# Mutating a minibinder against a CENP-V/GFA domain protein

The target was a CENP-V/GFA domain-containing protein from the bacterium Porphyrobacter sp. LM 6. The sequence used may represent one domain of it.

Target sequence: MGQHGDKSDWLEGCCPCGASRIALARMPKHRFLCHCTICQSVYPGDYADATITRADAVSLLTPDTVSFGHYKANSPLERGVCNSCGHPVAAFMKMPGMPDLAFVPTAMLPKEGVQPKPSRHIFYGTRKADVKDDLPKTSGELASMAVIVPDFLAALFRR

Its binding site combined a largely hydrophobic helical stretch near the C-terminus with neighbouring strands and loops, which supplied several methionines and some polar side chains. Facing it was a helical minibinder of 90 residues.

Starting binder sequence: GRAEKMEQARQILAMLRVFGKSNPTHREMYELAERLYRRVRTPEQQDLYIAMMFSAAKFSRAWIDGDEAGMRREAAEFDRNAAALRRAAQ

The binder's first helix ran along target residues L142, M145, A146 and V149 and reached M93, M95 and M98. Its third helix also met the target's L142 and M145, then extended toward the loop carrying S75 and P76.

Each variant was made from the best design so far, called the template. All structures and effects on binding here were computed, so they are a model's plausible guesses and not measurements.

## F to Y at position 19, R to Y at position 61

Following these two mutations, the target was predicted to be bound far worse than by the starting design. Binder F19 had nestled among the target's M93, M95 and F152, while binder R61 had lain against C36, F123 and M145.

The variant could not be placed reliably, so its new contacts were unknown. A tyrosine hydroxyl may have been costly to bury in the greasy patch around position 19, but either mutation could have been responsible. The starting design remained the template.

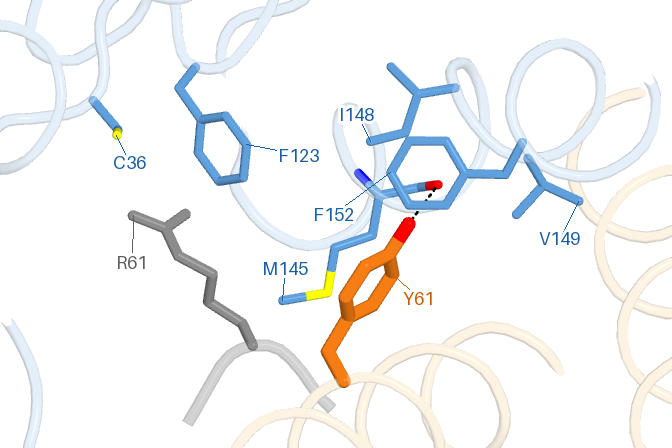
R to Y at position 61, with the old side chain in gray, the new one in orange and target residues, including C36, F123 and M145, in blue. The close-ups each come from a single predicted structure, whose polar contacts are dashed; only those that persist from model to model count as bonds in the text.

## A to D at position 14, A to L at position 57

So here was the deal with this variant: its modelled binding was far worse. Binder A14 had only grazed target V149 and L153, and the aspartate just brushed L153. Binder A57 had sat against target L142 and M145, whereas the leucine met M145 and A146.

In the binder's first helix, Q8 lost target L142 and A143 and Q11 lost A146, although V18 gained M98 and L156. The larger leucine may have nudged the binder out of position, or the aspartate's charge may have suited its hydrophobic surroundings poorly. Neither was kept.

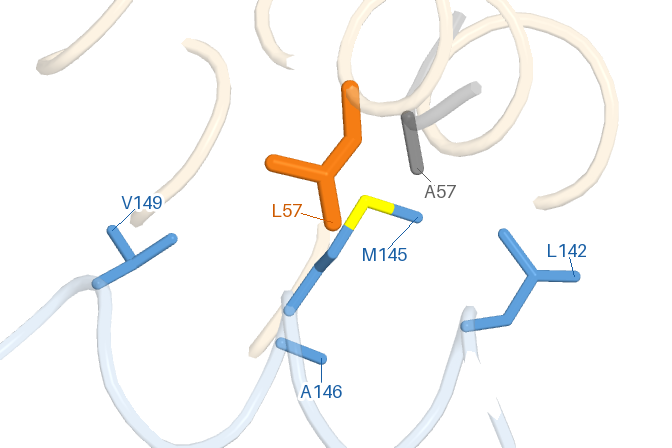
A to L at position 57, beside target L142, M145, A146 and V149.

## V to G at position 18, I to R at position 50

If these mutations were made, the prediction suggested, binding would be severely compromised. Binder V18 had touched target F157, and binder I50 had only just reached L142. No dependable arrangement emerged for the variant.

Glycine removes a hydrophobic side chain and tends to destabilize helices, while arginine puts a charge where there was none. Either could have contributed, and both were dropped.

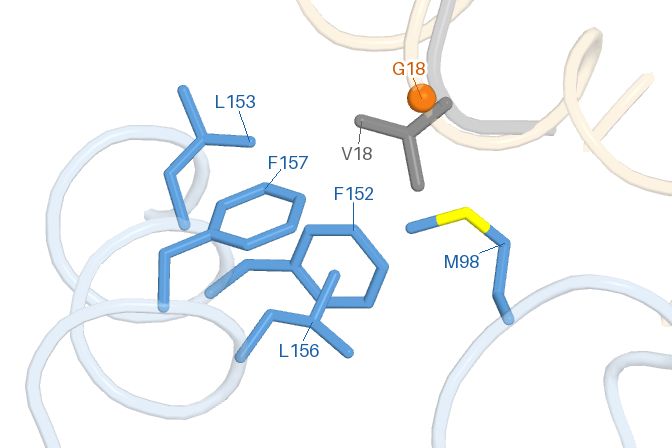
V to G at position 18, with the variant laid onto the template's pose near target M98, L153, L156 and F157.

## I to S at position 64

After this single mutation, the target was expected to be bound far more weakly. Binder I64 had rested against target M93 and made a backbone hydrogen bond to S75. With serine, the binder had no trustworthy position on the target.

Serine has the same backbone groups, so the likelier cause was the loss of hydrophobic bulk beside the target's M93. The template kept its isoleucine.

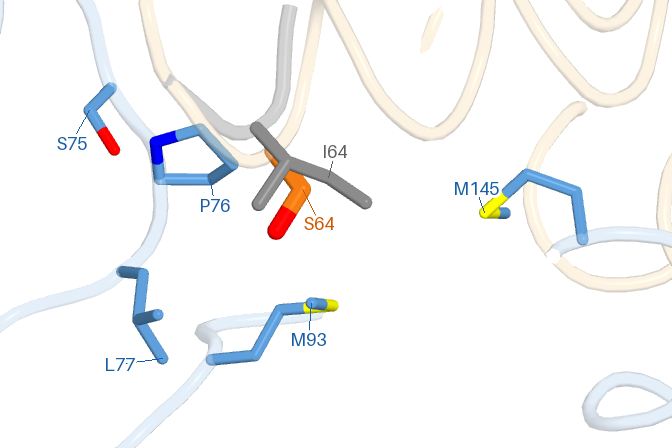
I to S at position 64, with target S75, P76, L77 and M93.

## I to M at position 64, D to I at position 65

This variant was predicted to bind about as well as the template. Binder M64 retained the backbone hydrogen bond to target S75 but lost M93. Binder I65 touched target I38, as the aspartate had, and added Y71 and a backbone-to-backbone hydrogen bond with K72.

Elsewhere, binder A57 lost target L142 and binder R61 lost C36, so gains and losses may have cancelled. Methionine perhaps preserved a hydrophobic character that serine lacked, or its new neighbour compensated. The template stayed as it was.

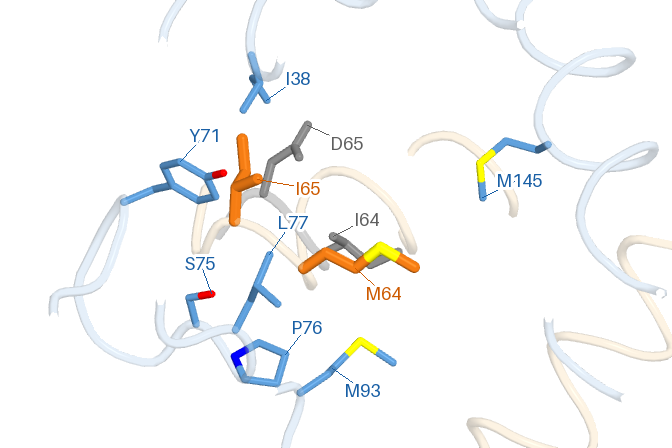
I to M at position 64 and D to I at position 65, among target I38, Y71, S75 and M93.

## W to F at position 63

Were this mutation made, binding would probably be about unchanged, according to the model. Binder W63 had leaned on target P76 and M93, and the phenylalanine kept P76 while trading M93 for M95.

Binder V18 took over from K21 at target M98, binder F19 lost M93, and binder S22 lost its hydrogen bond to the backbone of M95. A smaller aromatic ring apparently sufficed beside the target's proline, but it offered no advantage and was not adopted.

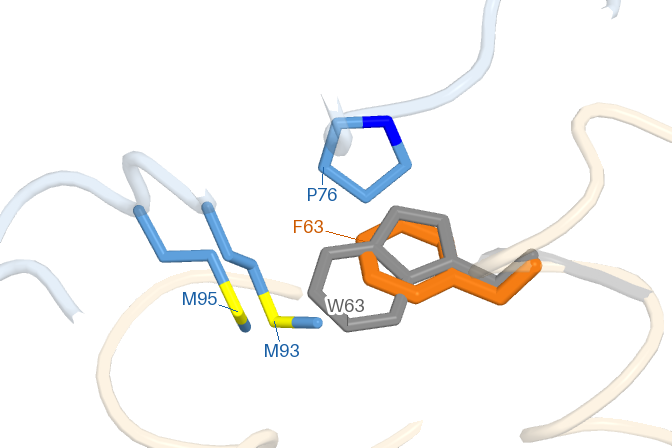
W to F at position 63, next to target P76, M93 and M95.

## F to Y at position 54

With this mutation, the target was predicted to be bound about as well as before. Binder F54 had contacted target L142, and the tyrosine reached E141 too. Binder S22 again lost its hydrogen bond to the backbone of target M95.

The position lay where hydrophobic surface met a charged residue, which may explain why a hydroxyl was tolerated. The template was unchanged.

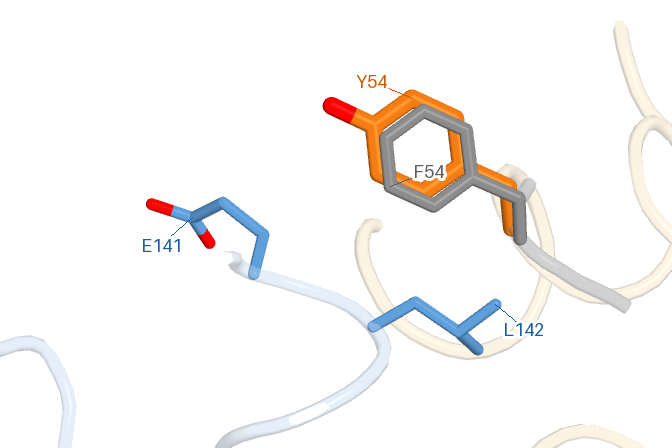
F to Y at position 54, beside target E141 and L142.

## M to Y at position 15

Here the verdict was far worse predicted binding. Binder M15 had spanned target M145 and V149, but the tyrosine held only V149. Binder Q11 lost target P150, I12 lost L142, and S22 lost its hydrogen bond to M95.

New contacts from binder V18 to target M98 and L153, and from binder I64 to L77, did not make up the difference. Flexible methionine probably fitted against the target helix in a way that a broad, rigid ring could not. The binder's M15 stayed.

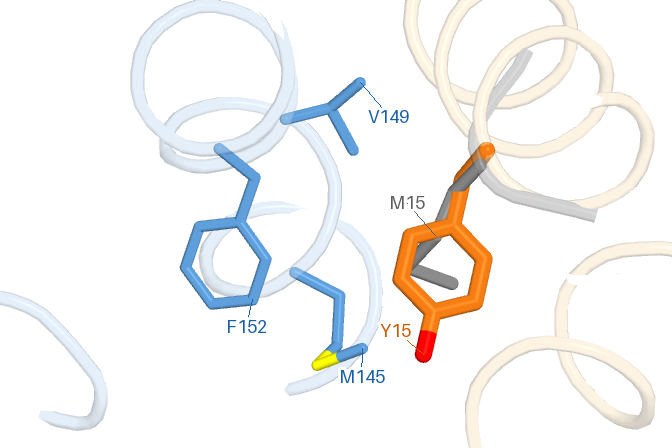
M to Y at position 15, facing target M145, V149 and F152.

## Q to Y at position 8, R to H at position 61

If this pair of mutations were made, binding would be expected to improve. Binder Y8 met the same target residues as the glutamine had: L142, A143 and A146. Binder H61 kept the arginine's contacts with target F123 and M145, gave up C36 and formed a hydrogen bond to E141. Binder I12 lost target L142.

An aromatic ring may have covered the nonpolar patch better than glutamine, and histidine may have been the better length to pair with the glutamate. Neither was tested alone, so the credit could not be divided. This variant became the template.

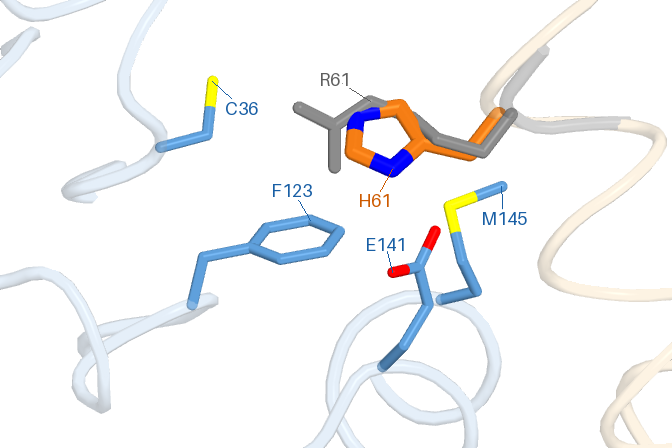
R to H at position 61, with target C36, F123, E141 and M145.

## Q to L at position 11

Following this mutation, computed binding fell far below that of the new template. Binder Q11 had stretched across target A146, V149 and P150, while leucine reached only V149. Binder S22 also lost its hydrogen bond to the backbone of target P96, and binder F54 lost a contact it now had with E141.

Although this surface was nonpolar, a more hydrophobic residue did not help. Glutamine's longer reach and slimmer shape may have mattered more, and it was retained.

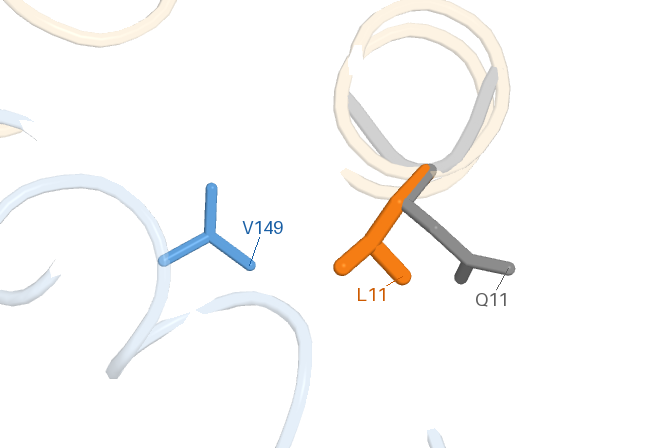
Q to L at position 11 near target V149, with the old binder laid onto the new pose.

## F to L at position 19, K to F at position 58

The story with this variant was much poorer modelled binding, with no reliable placement on the target. In the template, binder F19 had contacted target M93, M95 and F152, and binder K58 had lain beside E141.

Leucine may have underfilled the space among the methionines, or phenylalanine may have been a poor replacement for a positive side chain next to a glutamate. Neither mutation went forward.

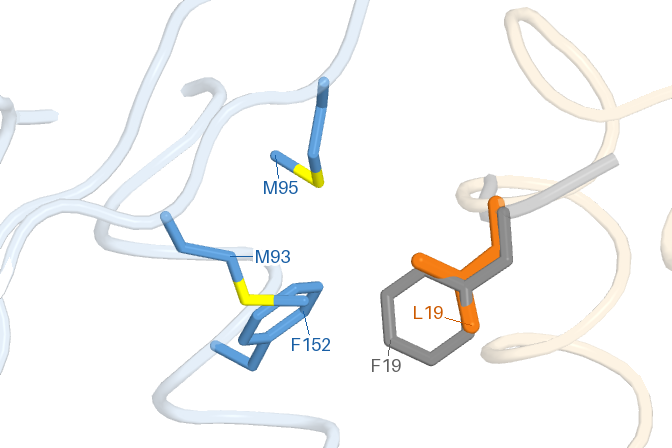
F to L at position 19, with the variant laid onto the template's pose beside target M93, M95 and F152.

## D to Y at position 65

Making this mutation was predicted to leave binding much as it was. Binder D65 had touched target I38, and the tyrosine extended to Y71 and L77 as well, while binder E68 stopped resting against target N74.

As in the earlier variant with isoleucine here, added contacts brought no clear gain, suggesting a tolerant position. The template kept its aspartate.

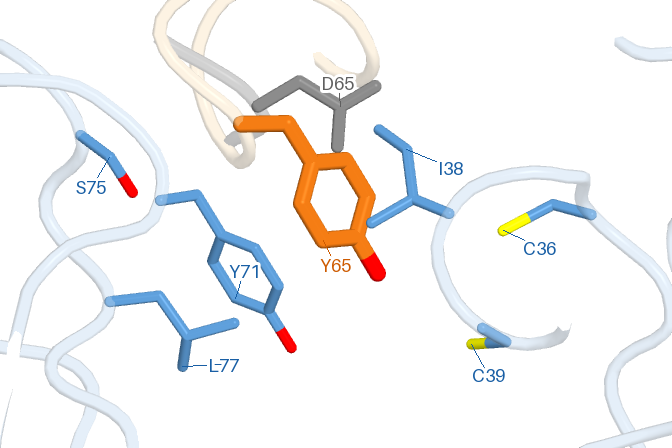
D to Y at position 65, with target I38, Y71 and L77.

## F to L at position 54

Following this mutation, the target was predicted to be bound better than by the template. Binder L54 touched target E141 and L142, just as the phenylalanine had. Farther away, binder D67 gained a salt bridge with target K72, and binder H61 lost M145.

The local contacts did not explain the improvement. Since the two aromatic residues had performed alike, the smaller leucine may have let the third helix settle differently, bringing the distant charges together. This variant became the template.

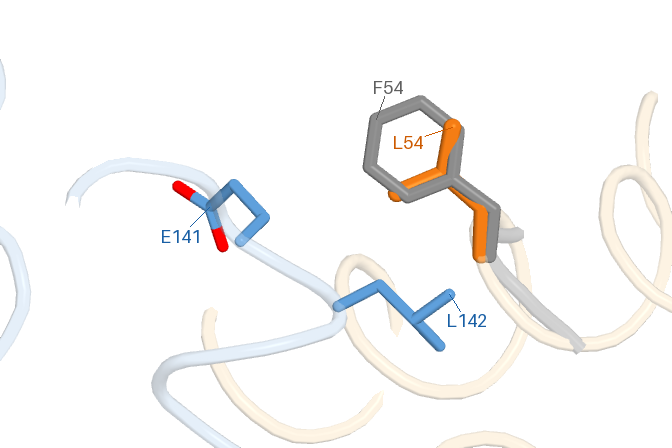
F to L at position 54, against target E141 and L142.

## F to H at position 19, H to V at position 61

So here was how this variant fared: its predicted binding was far worse, and its position on the target was uncertain. Binder F19 had occupied the patch formed by target M93, M95 and F152. Binder H61 had touched target F123 and hydrogen-bonded to E141.

Histidine was probably too polar for that patch, and valine's side chain could not supply the hydrogen bond, though the two effects could not be separated. Both mutations were discarded.

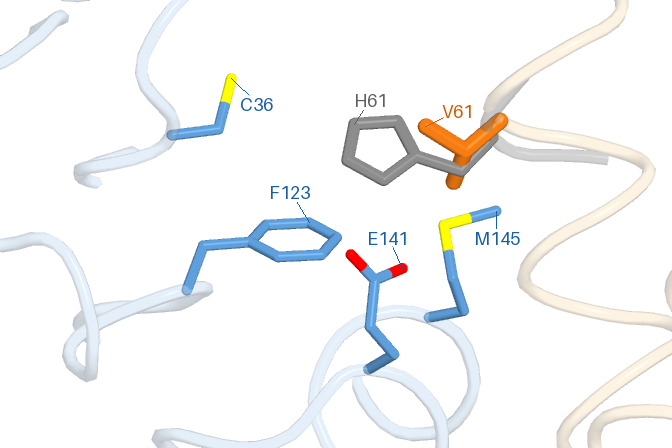
H to V at position 61, with the variant laid onto the template's pose near target C36, F123, E141 and M145.

## W to D at position 63

If this mutation were made, binding would be expected to suffer badly. Binder W63 had covered target P76 and M93, and the aspartate variant yielded no convincing complex.

Phenylalanine had been tolerated here in an earlier template, so the position seemed to need a sizeable nonpolar surface, which a short, charged side chain could not offer. Tryptophan stayed.

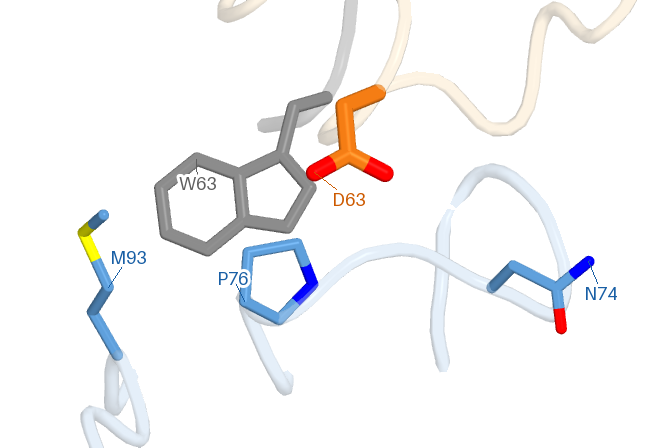
W to D at position 63, with the variant laid onto the template's pose by target N74, P76 and M93.

## The final design

The best design carried Q to Y at position 8, F to L at position 54 and R to H at position 61. It was predicted to bind far better than the starting design, and its interface was modelled with confidence.

Final binder sequence: GRAEKMEYARQILAMLRVFGKSNPTHREMYELAERLYRRVRTPEQQDLYIAMMLSAAKFSHAWIDGDEAGMRREAAEFDRNAAALRRAAQ

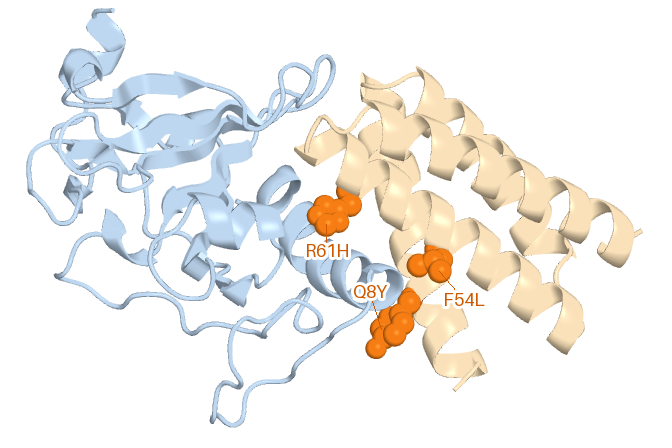
The whole final complex, with the target in pale blue, the binder in pale orange and the mutated side chains Y8, L54 and H61 as orange spheres.

## What this target wanted from a binder

On the binder's first helix, the predictions favored long, flexible Q11 and M15 against the target surface from M145 to P150. They also appeared to favor F19 among target M93, M95 and F152, although every replacement there came with a second mutation. Binder Y8, over target L142, A143 and A146, was favored jointly with H61, which hydrogen-bonded to target E141.

On the third helix, they favored leucine over an aromatic ring at position 54, an aromatic residue at 63 against target P76, and a substantial hydrophobic side chain at 64. Position 65 accepted quite different residues without clear benefit.

The predictions argued most directly against leucine at binder position 11, tyrosine at 15, aspartate at 63 and serine at 64. Paired mutations cast less certain doubt on charge at 14 or 50, glycine at 18, bulk at 57 and phenylalanine at 58. Overall, they favored side chains shaped to fit this mostly hydrophobic site, and extra size or greasiness alone was not enough.